# A minibinder against a Muribaculaceae KOW domain-containing protein

Target, a KOW domain-containing protein from Muribaculaceae: MESTVQSLQWYAFRMSVRTPHEAQAIARREGFETYYALRKQLKDASYDTPTDEAFQDKPLLPSVIFVKCTEAFALKMQDSKKMWPYRMPGEKSLCPITQRDIDVFRTAVESGCRNLEVIDENLAMGDKVRVLDGIFKDQEGYIVKIRGDKRFVISIPGVVAIATIYIPKHLLAPIP

Starting design, a 69-residue minibinder: GRRKRRLYADVYMKNGEPDLYAELYDPRRKKERIIPLEEAERRARVLASKKIPLPNGFSMLFAVVEEEE

A model of the two together, with the target as the first chain:
């Protein structure tokens, strides 16, 4: 007798279906929460008067959706060739994402920062740091030099890394 | 008689508190600059601004500003 309900964890999926709405519908039919990362992007026009119409929502990760689901669901989606769950690098096991890690990622994406950039998570990361003040106060991440500029980088190990804003050195504390 | 340039200023906010730095963006040159908020306020005259609400206690003050070249 199955006596244990599988735990819910966040998983990242590479979508094979046509739209994020279709992927969300598949997961939501099973009662699972979804997240599709959108960022604000300034439209390529000149503005004399600031307006929220100057910004559009743009997918940060167009082919990736996050679903809070069971491991069984994630494997079922793979078997049906609808969505392909991320795995740890060089491993067969799925890459579960804690609620804490997804919340950190969502916070960075939803902050409104215009210059968010997805970077290769296999890049050599510098020292781990904690932010001491500002909009990302108490967030942990890395300082990575990208094309000559140092940027605060937040990652979900095995899934994604994003470069965010410049944070001056005096607002950073190294983490051993 | 000096030339003036129109920039966009973004001040990101969390729970009503502004970040310590502002981003100034020149849309013609497609070039951004990040400076302390107080310095941005001294260097640029705000022509108009709007607060854009965002999820999770975030918001952004989006401003059209004028700076002497």
């Amino acid at each position: 007798m199955e006596s244990t309900v599988q735990s819910l964890q966040w998983y990242a999926f590479r979508m094979s279906v046509r739209t994020p709405h279709e992927a969300q519908a598949i997961a939501r039919r099973e009662g699972f929460e979804t997240y599709y990362a959108l960022r604000k992007q300034l439209k390529d026009a000149s503005y004399d008067t600031p307006t929220d119409e100057a910004f559009q929502d743009k997918p940060l990760l167009p082919s990736v959706i996050f679903v809070k689901c069971t491991e069984a669901f994630a494997l079922k989606m793979q078997d049906s060739k609808k969505m392909w769950p991320y795995r740890m690098p060089g491993e067969k096991s799925l890459c579960p994402i804690t609620q804490r890690d997804i919340d950190v990622f969502r916070t960075a994406v939803e902050s409104g920062c215009r210059n968010l950039e997805v970077i290769d998570e296999n890049l050599a990361m510098g020292d781990k740091v904690r932010v001491l003040d500002g909009i990302f106060k108490d967030q942990e991440g890395y300082i990575v030099k990208i094309r000559g500029d140092k940027r605060f980088v937040i990652s979900i190990p095995g899934v994604v890394a994003i470069a965010t804003i410049y944070i001056p050195k005096h607002l950073l504390a190294p983490i051993p | 008689g000096r030339r003036k340039r129109r920039l966009y200023a973004d001040v990101y906010m969390k729970n009503g508190e502004p970040d310590l730095y502002a981003e100034l963006y020149d849309p013609r040159r497609k070039k951004e600059r990040i400076i302390p908020l107080e310095e941005a306020e001294r260097r640029a005259r705000v022509l108009a601004s709007k607060k854009i609400p965002l999820p999770n206690g975030f918001s952004m003050l989006f401003a059209v500003v004028e700076e002497e070249e």

The site included the target's stretch from Lys40 to Phe55, a helix and loop from Asp103 to Asn115, and patches around Ile135 and Pro168. The binder met it with five strands and their loops. All structures here were computed, and every effect on binding is a model's judgement of the predicted interface, not a measurement. Each variant was built on the best design so far and compared with it.

## The Pro50 loop and its surroundings

K30Y+K50L+N56W sharply reduced predicted binding. In the binder, Lys30 on strand 3 had formed a salt bridge with target Asp44, Lys50 on strand 4 had lain against target Pro50, Thr51 and Asp52, and loop residue Asn56 had hydrogen-bonded to target Glu110. The model could not place the variant reliably, so its new contacts were unknown. Three hydrophobic side chains may have been a poor match for these acidic surroundings.

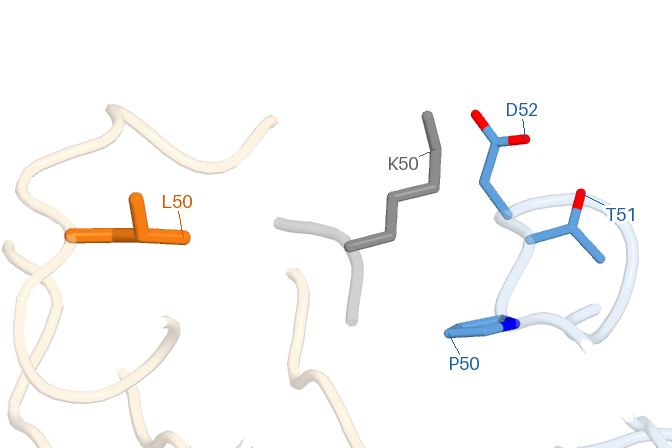
K50L laid onto the earlier design's pose, with the old side chain in gray, the new one in orange, and target Pro50, Thr51 and Asp52 in blue. Here and below, any dashes link polar atoms that lie close in one sampled model; only those that persist from model to model count as bonds in the text.

With D10N+K30P+V64D, predicted affinity fell. The swaps neutralized binder Asp10 on strand 1, which had paired with target Arg114, and again removed the lysine facing target Asp44. No dependable complex emerged. Proline lacks the backbone NH that strands use for pairing, and an aspartate may have suited target Pro50 less than the binder's Val64 on strand 5 had.

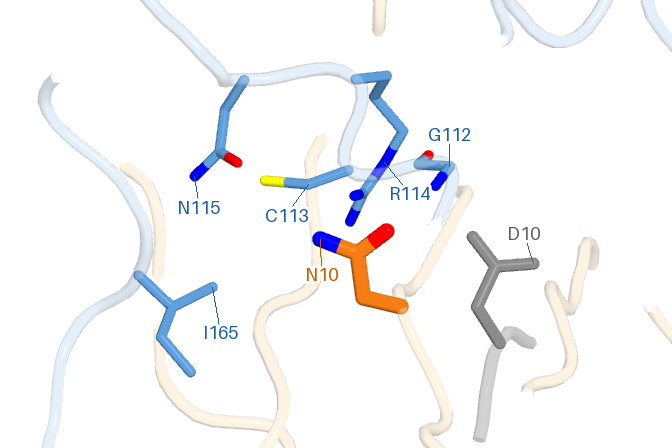
D10N near target Cys113, Arg114 and Asn115.

Predicted binding was also reduced for D10H+Y21Q+L54I. Besides changing the partner of target Arg114, this variant removed the binder's Tyr21 ring on strand 2 from target Pro168 and reshaped binder Leu54 on strand 4, which had rested on target Lys40. Its placement was uncertain. Aromatic rings pack well on proline, so glutamine may have been a poor substitute, though no swap was tested alone.

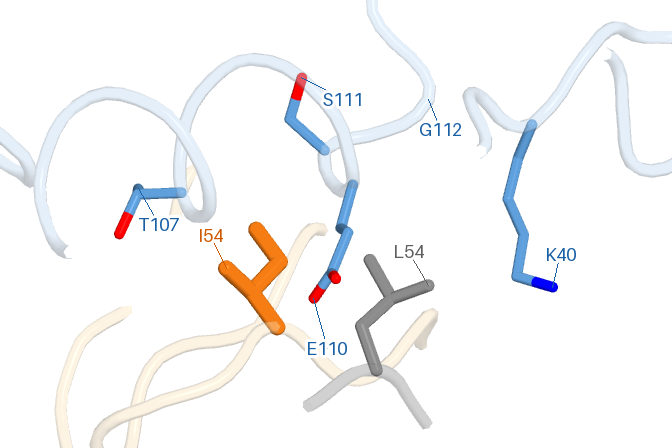
L54I near target Lys40, Thr107 and Glu110.

K14W+S49W+V64K gave lower predicted affinity. Binder Lys14 on strand 1 had leaned on target Ile135, while Ser49 had only grazed target Pro50 and Val64 had packed against it. Two tryptophans and a long, charged lysine could have crowded these spots, but there was no trustworthy structure in which to check.

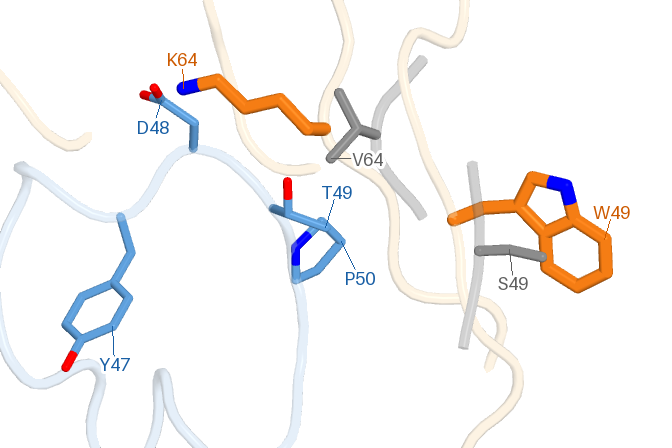
V64K and S49W beside target Tyr47, Asp48, Thr49 and Pro50.

## Asn115, Ile135 and the Pro50–Asp52 segment

Predicted affinity fell steeply with D19S+E32Q+I34R. The binder's loop residue Asp19 had touched target Ile135 and hydrogen-bonded to its backbone. On strand 3, Glu32 had hydrogen-bonded to target Asn115 and Ile34 had packed against target Tyr166. The binding geometry was left unresolved, but removing two acids and adding an arginine plausibly made this face too positive for the region around target Arg114.

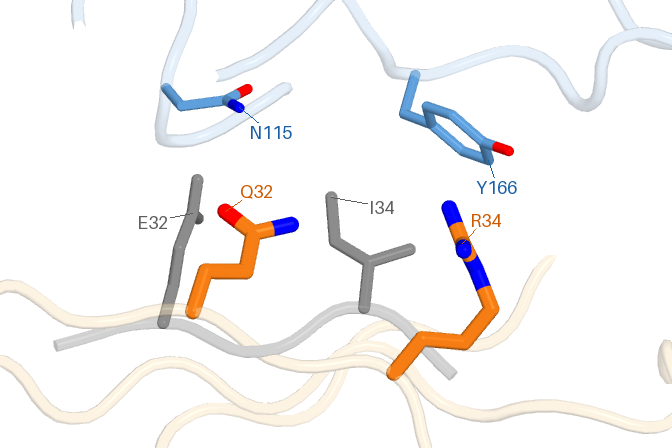
E32Q and I34R with target Asn115 and Tyr166.

For K14N+K50L+L54K, predicted binding was much reduced, and the model found no convincing arrangement. Asparagine offered target Ile135 less aliphatic surface than lysine had, and the new binder Lys54 put a positive charge where leucine had met target Lys40. K50L again removed a positive charge near target Asp52. Any of these could have contributed.

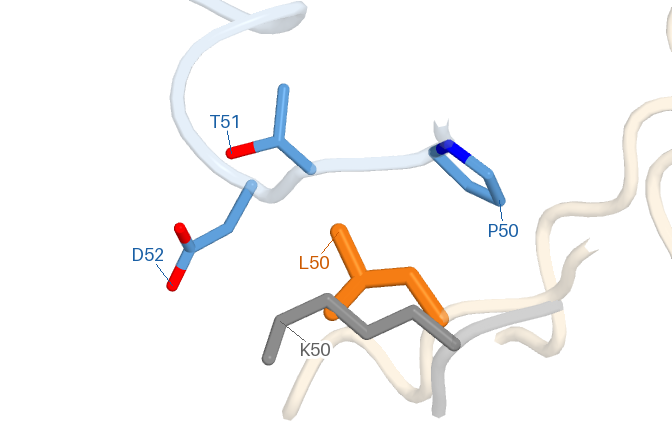
K50L laid onto the earlier design's pose beside target Pro50, Thr51 and Asp52.

R6Y+Y12R+E32S lowered predicted affinity. On binder strand 1, Arg6 had formed a salt bridge with target Asp48, and Tyr12 had covered target Gly112, Cys113 and Ile135 while hydrogen-bonding to the backbone of Arg114. The new contacts could not be read with confidence. Arginine seemed ill-suited to the tyrosine's largely nonpolar seat, and serine may have been too short to reach target Asn115.

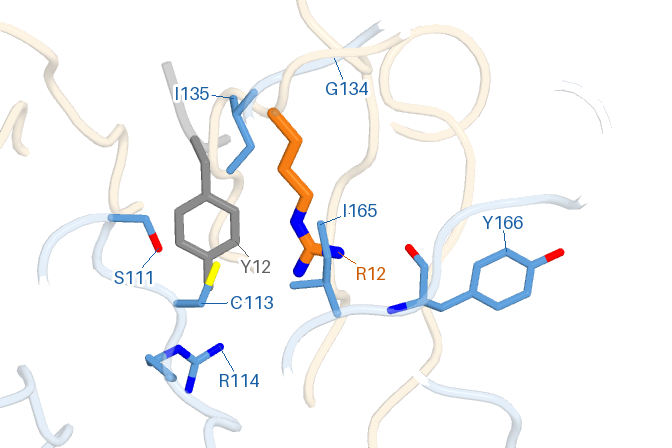
Y12R laid onto the earlier design's pose among target Cys113, Arg114, Ile135 and their neighbours.

With E32H+K50N, predicted binding was reduced, and the binder's position was again doubtful. Both replacements could still form hydrogen bonds, but they gave up the acid beside target Asn115 and the long, basic side chain along target Pro50 to Asp52. Polarity alone was apparently not enough in at least one of these places.

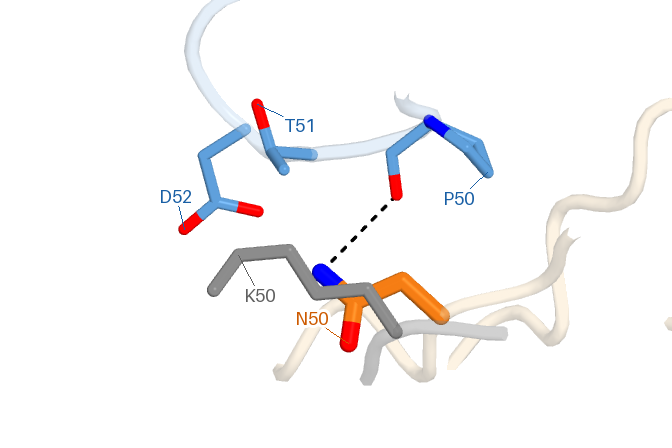
K50N beside target Pro50, Thr51 and Asp52.

## Phe55, Gly112 and the acidic margins

A48S+L54I+F62Y brought a large fall in predicted affinity. Binder Ala48 on strand 4 had touched target Pro50, and Phe62 on strand 5 had nestled among target Pro50, Ala54 and Phe55. Each of their swaps added a hydroxyl to a nonpolar contact, where it might have lacked a hydrogen-bond partner. The variant also reshaped the contact with target Lys40, and it yielded no reliable complex to separate these effects.

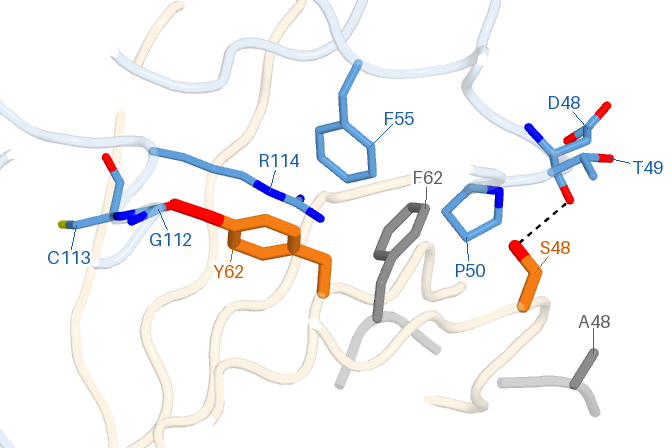
F62Y and A48S with target Thr49, Pro50, Phe55 and nearby residues.

Predicted affinity was lower for Y12K+K14Y+V64H. Exchanging the binder's tyrosine and lysine kept both kinds of side chain near target Ile135, but took the ring away from target Gly112 and Cys113. Histidine also made the contact with target Pro50 more polar. The model did not settle on a placement, so the importance of the ring's exact position remained an inference.

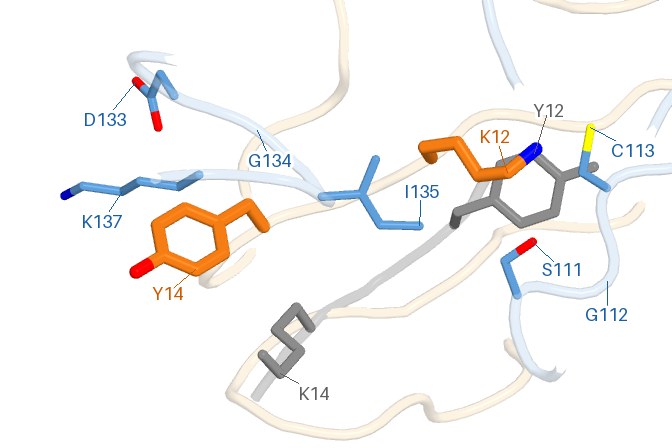
Y12K and K14Y near target Gly112, Cys113 and Ile135.

R6E+N56S reduced predicted binding. Reversing the charge at binder position 6 presumably turned attraction to target Asp48 into repulsion, while serine had less reach toward target Glu110 than asparagine. The predicted complex was too uncertain to confirm either idea.

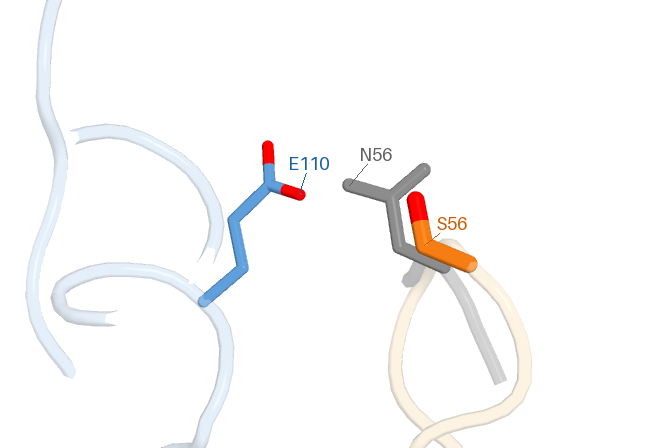
N56S beside target Glu110.

## Arg114, Glu110 and the Phe55 patch

With D10F+E32D, predicted affinity rose sharply. Binder Asp10 had formed a salt bridge with target Arg114, whereas Phe10 packed against that arginine and also against target Leu42 and Phe55. Binder Asp32 kept the hydrogen bond to target Asn115 and gained a salt bridge to Arg114. The unchanged binder Glu23 now paired with Arg114 too, and Val64 picked up a contact with target Thr49.

The likely lesson was that other acids could satisfy the arginine's charge, freeing position 10 to cover hydrophobic surface. The gain could not be assigned to either swap alone. Both were carried forward in the new best design so far.

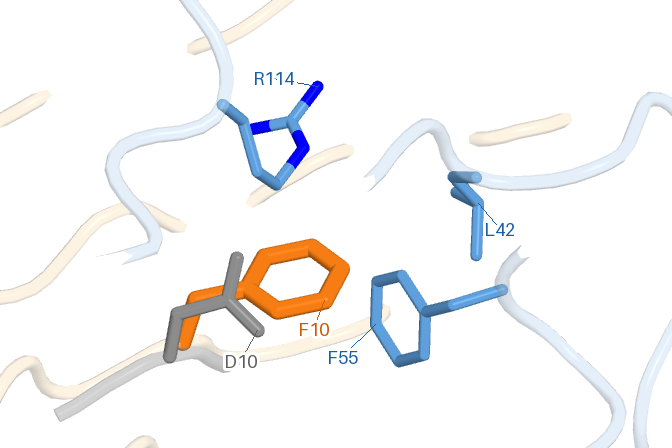
D10F with target Leu42, Phe55 and Arg114.

P55K+N56R+M60F improved predicted binding. Where binder Asn56 had hydrogen-bonded to target Glu110, Arg56 lay against it and formed a salt bridge, despite coming close to the like charge of target Arg106. Binder Lys55 only brushed Glu110, which Pro55 had packed against. On strand 5, Phe60 took over methionine's contact with target Phe55, while binder Val64 lost its contact with target Thr49. The ion pair and the aromatic contact may have outweighed the costs. All three swaps were kept, making this the best design so far.

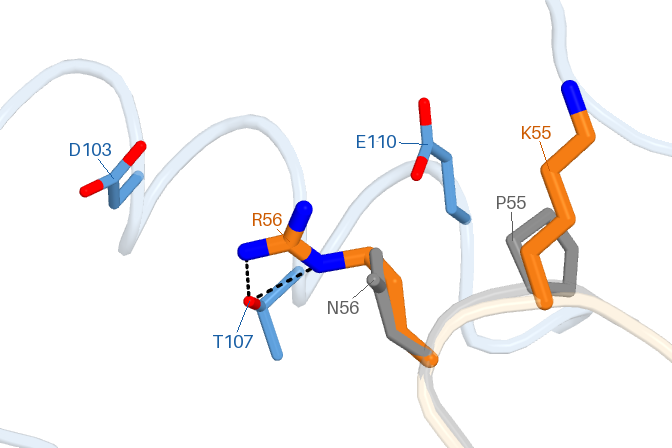
N56R and P55K near target Asp103, Thr107 and Glu110.

Predicted binding was greatly reduced by F10K+Y12F+F60Q, and the model could no longer place the binder with confidence. The swaps removed both recently added rings from target Phe55, put a lysine next to target Arg114, and deleted the tyrosine hydroxyl at a position that had hydrogen-bonded to the Arg114 backbone. Lost packing, charge repulsion and a lost hydrogen bond were all plausible causes.

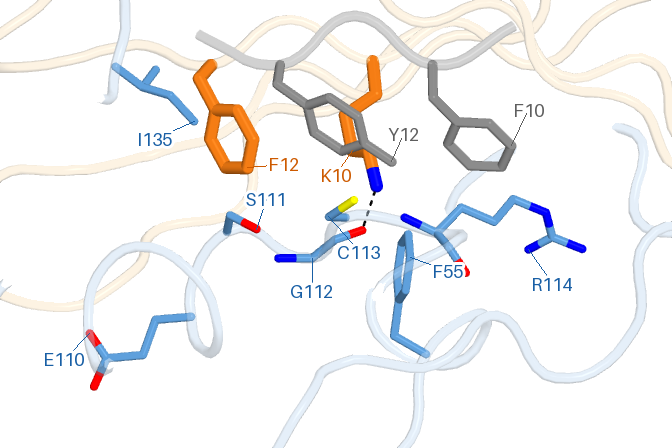
Y12F and F10K near target Phe55, Arg114 and Ile135.

Y21W+F62Y gave much lower predicted affinity. Binder Tyr21 had by then been touching target Tyr166 as well as Pro168, but Trp21 kept only Pro168. Binder Tyr62 stayed on target Pro50 and Phe55 but lost Ala54. Farther away, the salt bridges from binder Arg6 to target Asp48 and from binder Lys30 to target Asp44 disappeared, as did the packing of binder Arg56 on target Glu110. The larger side chains may have shifted the whole binder. Both variants containing F62Y fared badly, although each carried other swaps.

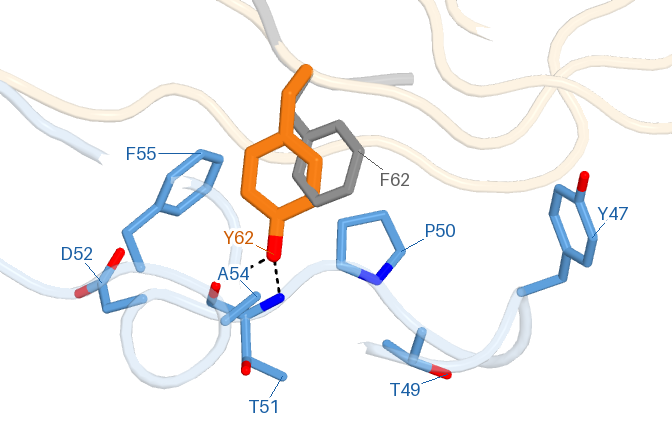
F62Y near target Pro50, Ala54 and Phe55.

## What the target wants from a binder

The best design overall carried D10F+E32D+P55K+N56R+M60F. Its predicted affinity was much higher than the starting design's, and its interface was modelled with confidence.

Final design: GRRKRRLYAFVYMKNGEPDLYAELYDPRRKKDRIIPLEEAERRARVLASKKIPLKRGFSFLFAVVEEEE

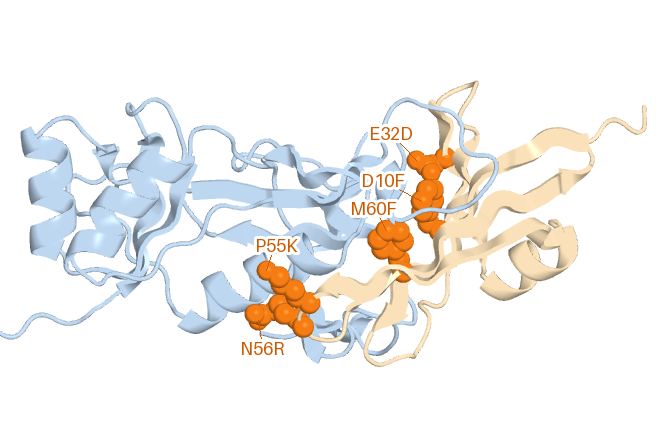
The whole final complex, with the target in pale blue, the binder in pale orange, and side chains that differ from the start as orange spheres.

The predictions favored phenylalanines at binder positions 10, 60 and 62 around target Phe55, with binder Phe58 against target Thr107, Ser111, Ile135 and Phe136. They favored binder tyrosines at position 8 for target Leu42 and Tyr47, at 12 for the Gly112–Arg114 loop and Ile135, and at 21 for Tyr166 and Pro168. Small nonpolar residues at binder positions 48 and 64 suited target Pro50, and leucine at 54 suited target Lys40.

Around this packing, the predictions favored matched charges. Binder Glu23 and Asp32 served target Arg114, while binder Arg6, Lys30 and Arg56 paired with target Asp48, Asp44 and Glu110, respectively. Binder Lys50 lay along target Pro50 to Asp52.

They disfavored variants that put a positive charge at binder position 10 or 12, removed the acid at 32, removed the basic residues at 6, 30 or 50, or enlarged the side chains at 21 and 62. Because every variant combined swaps, these preferences are inferences from groups of changes.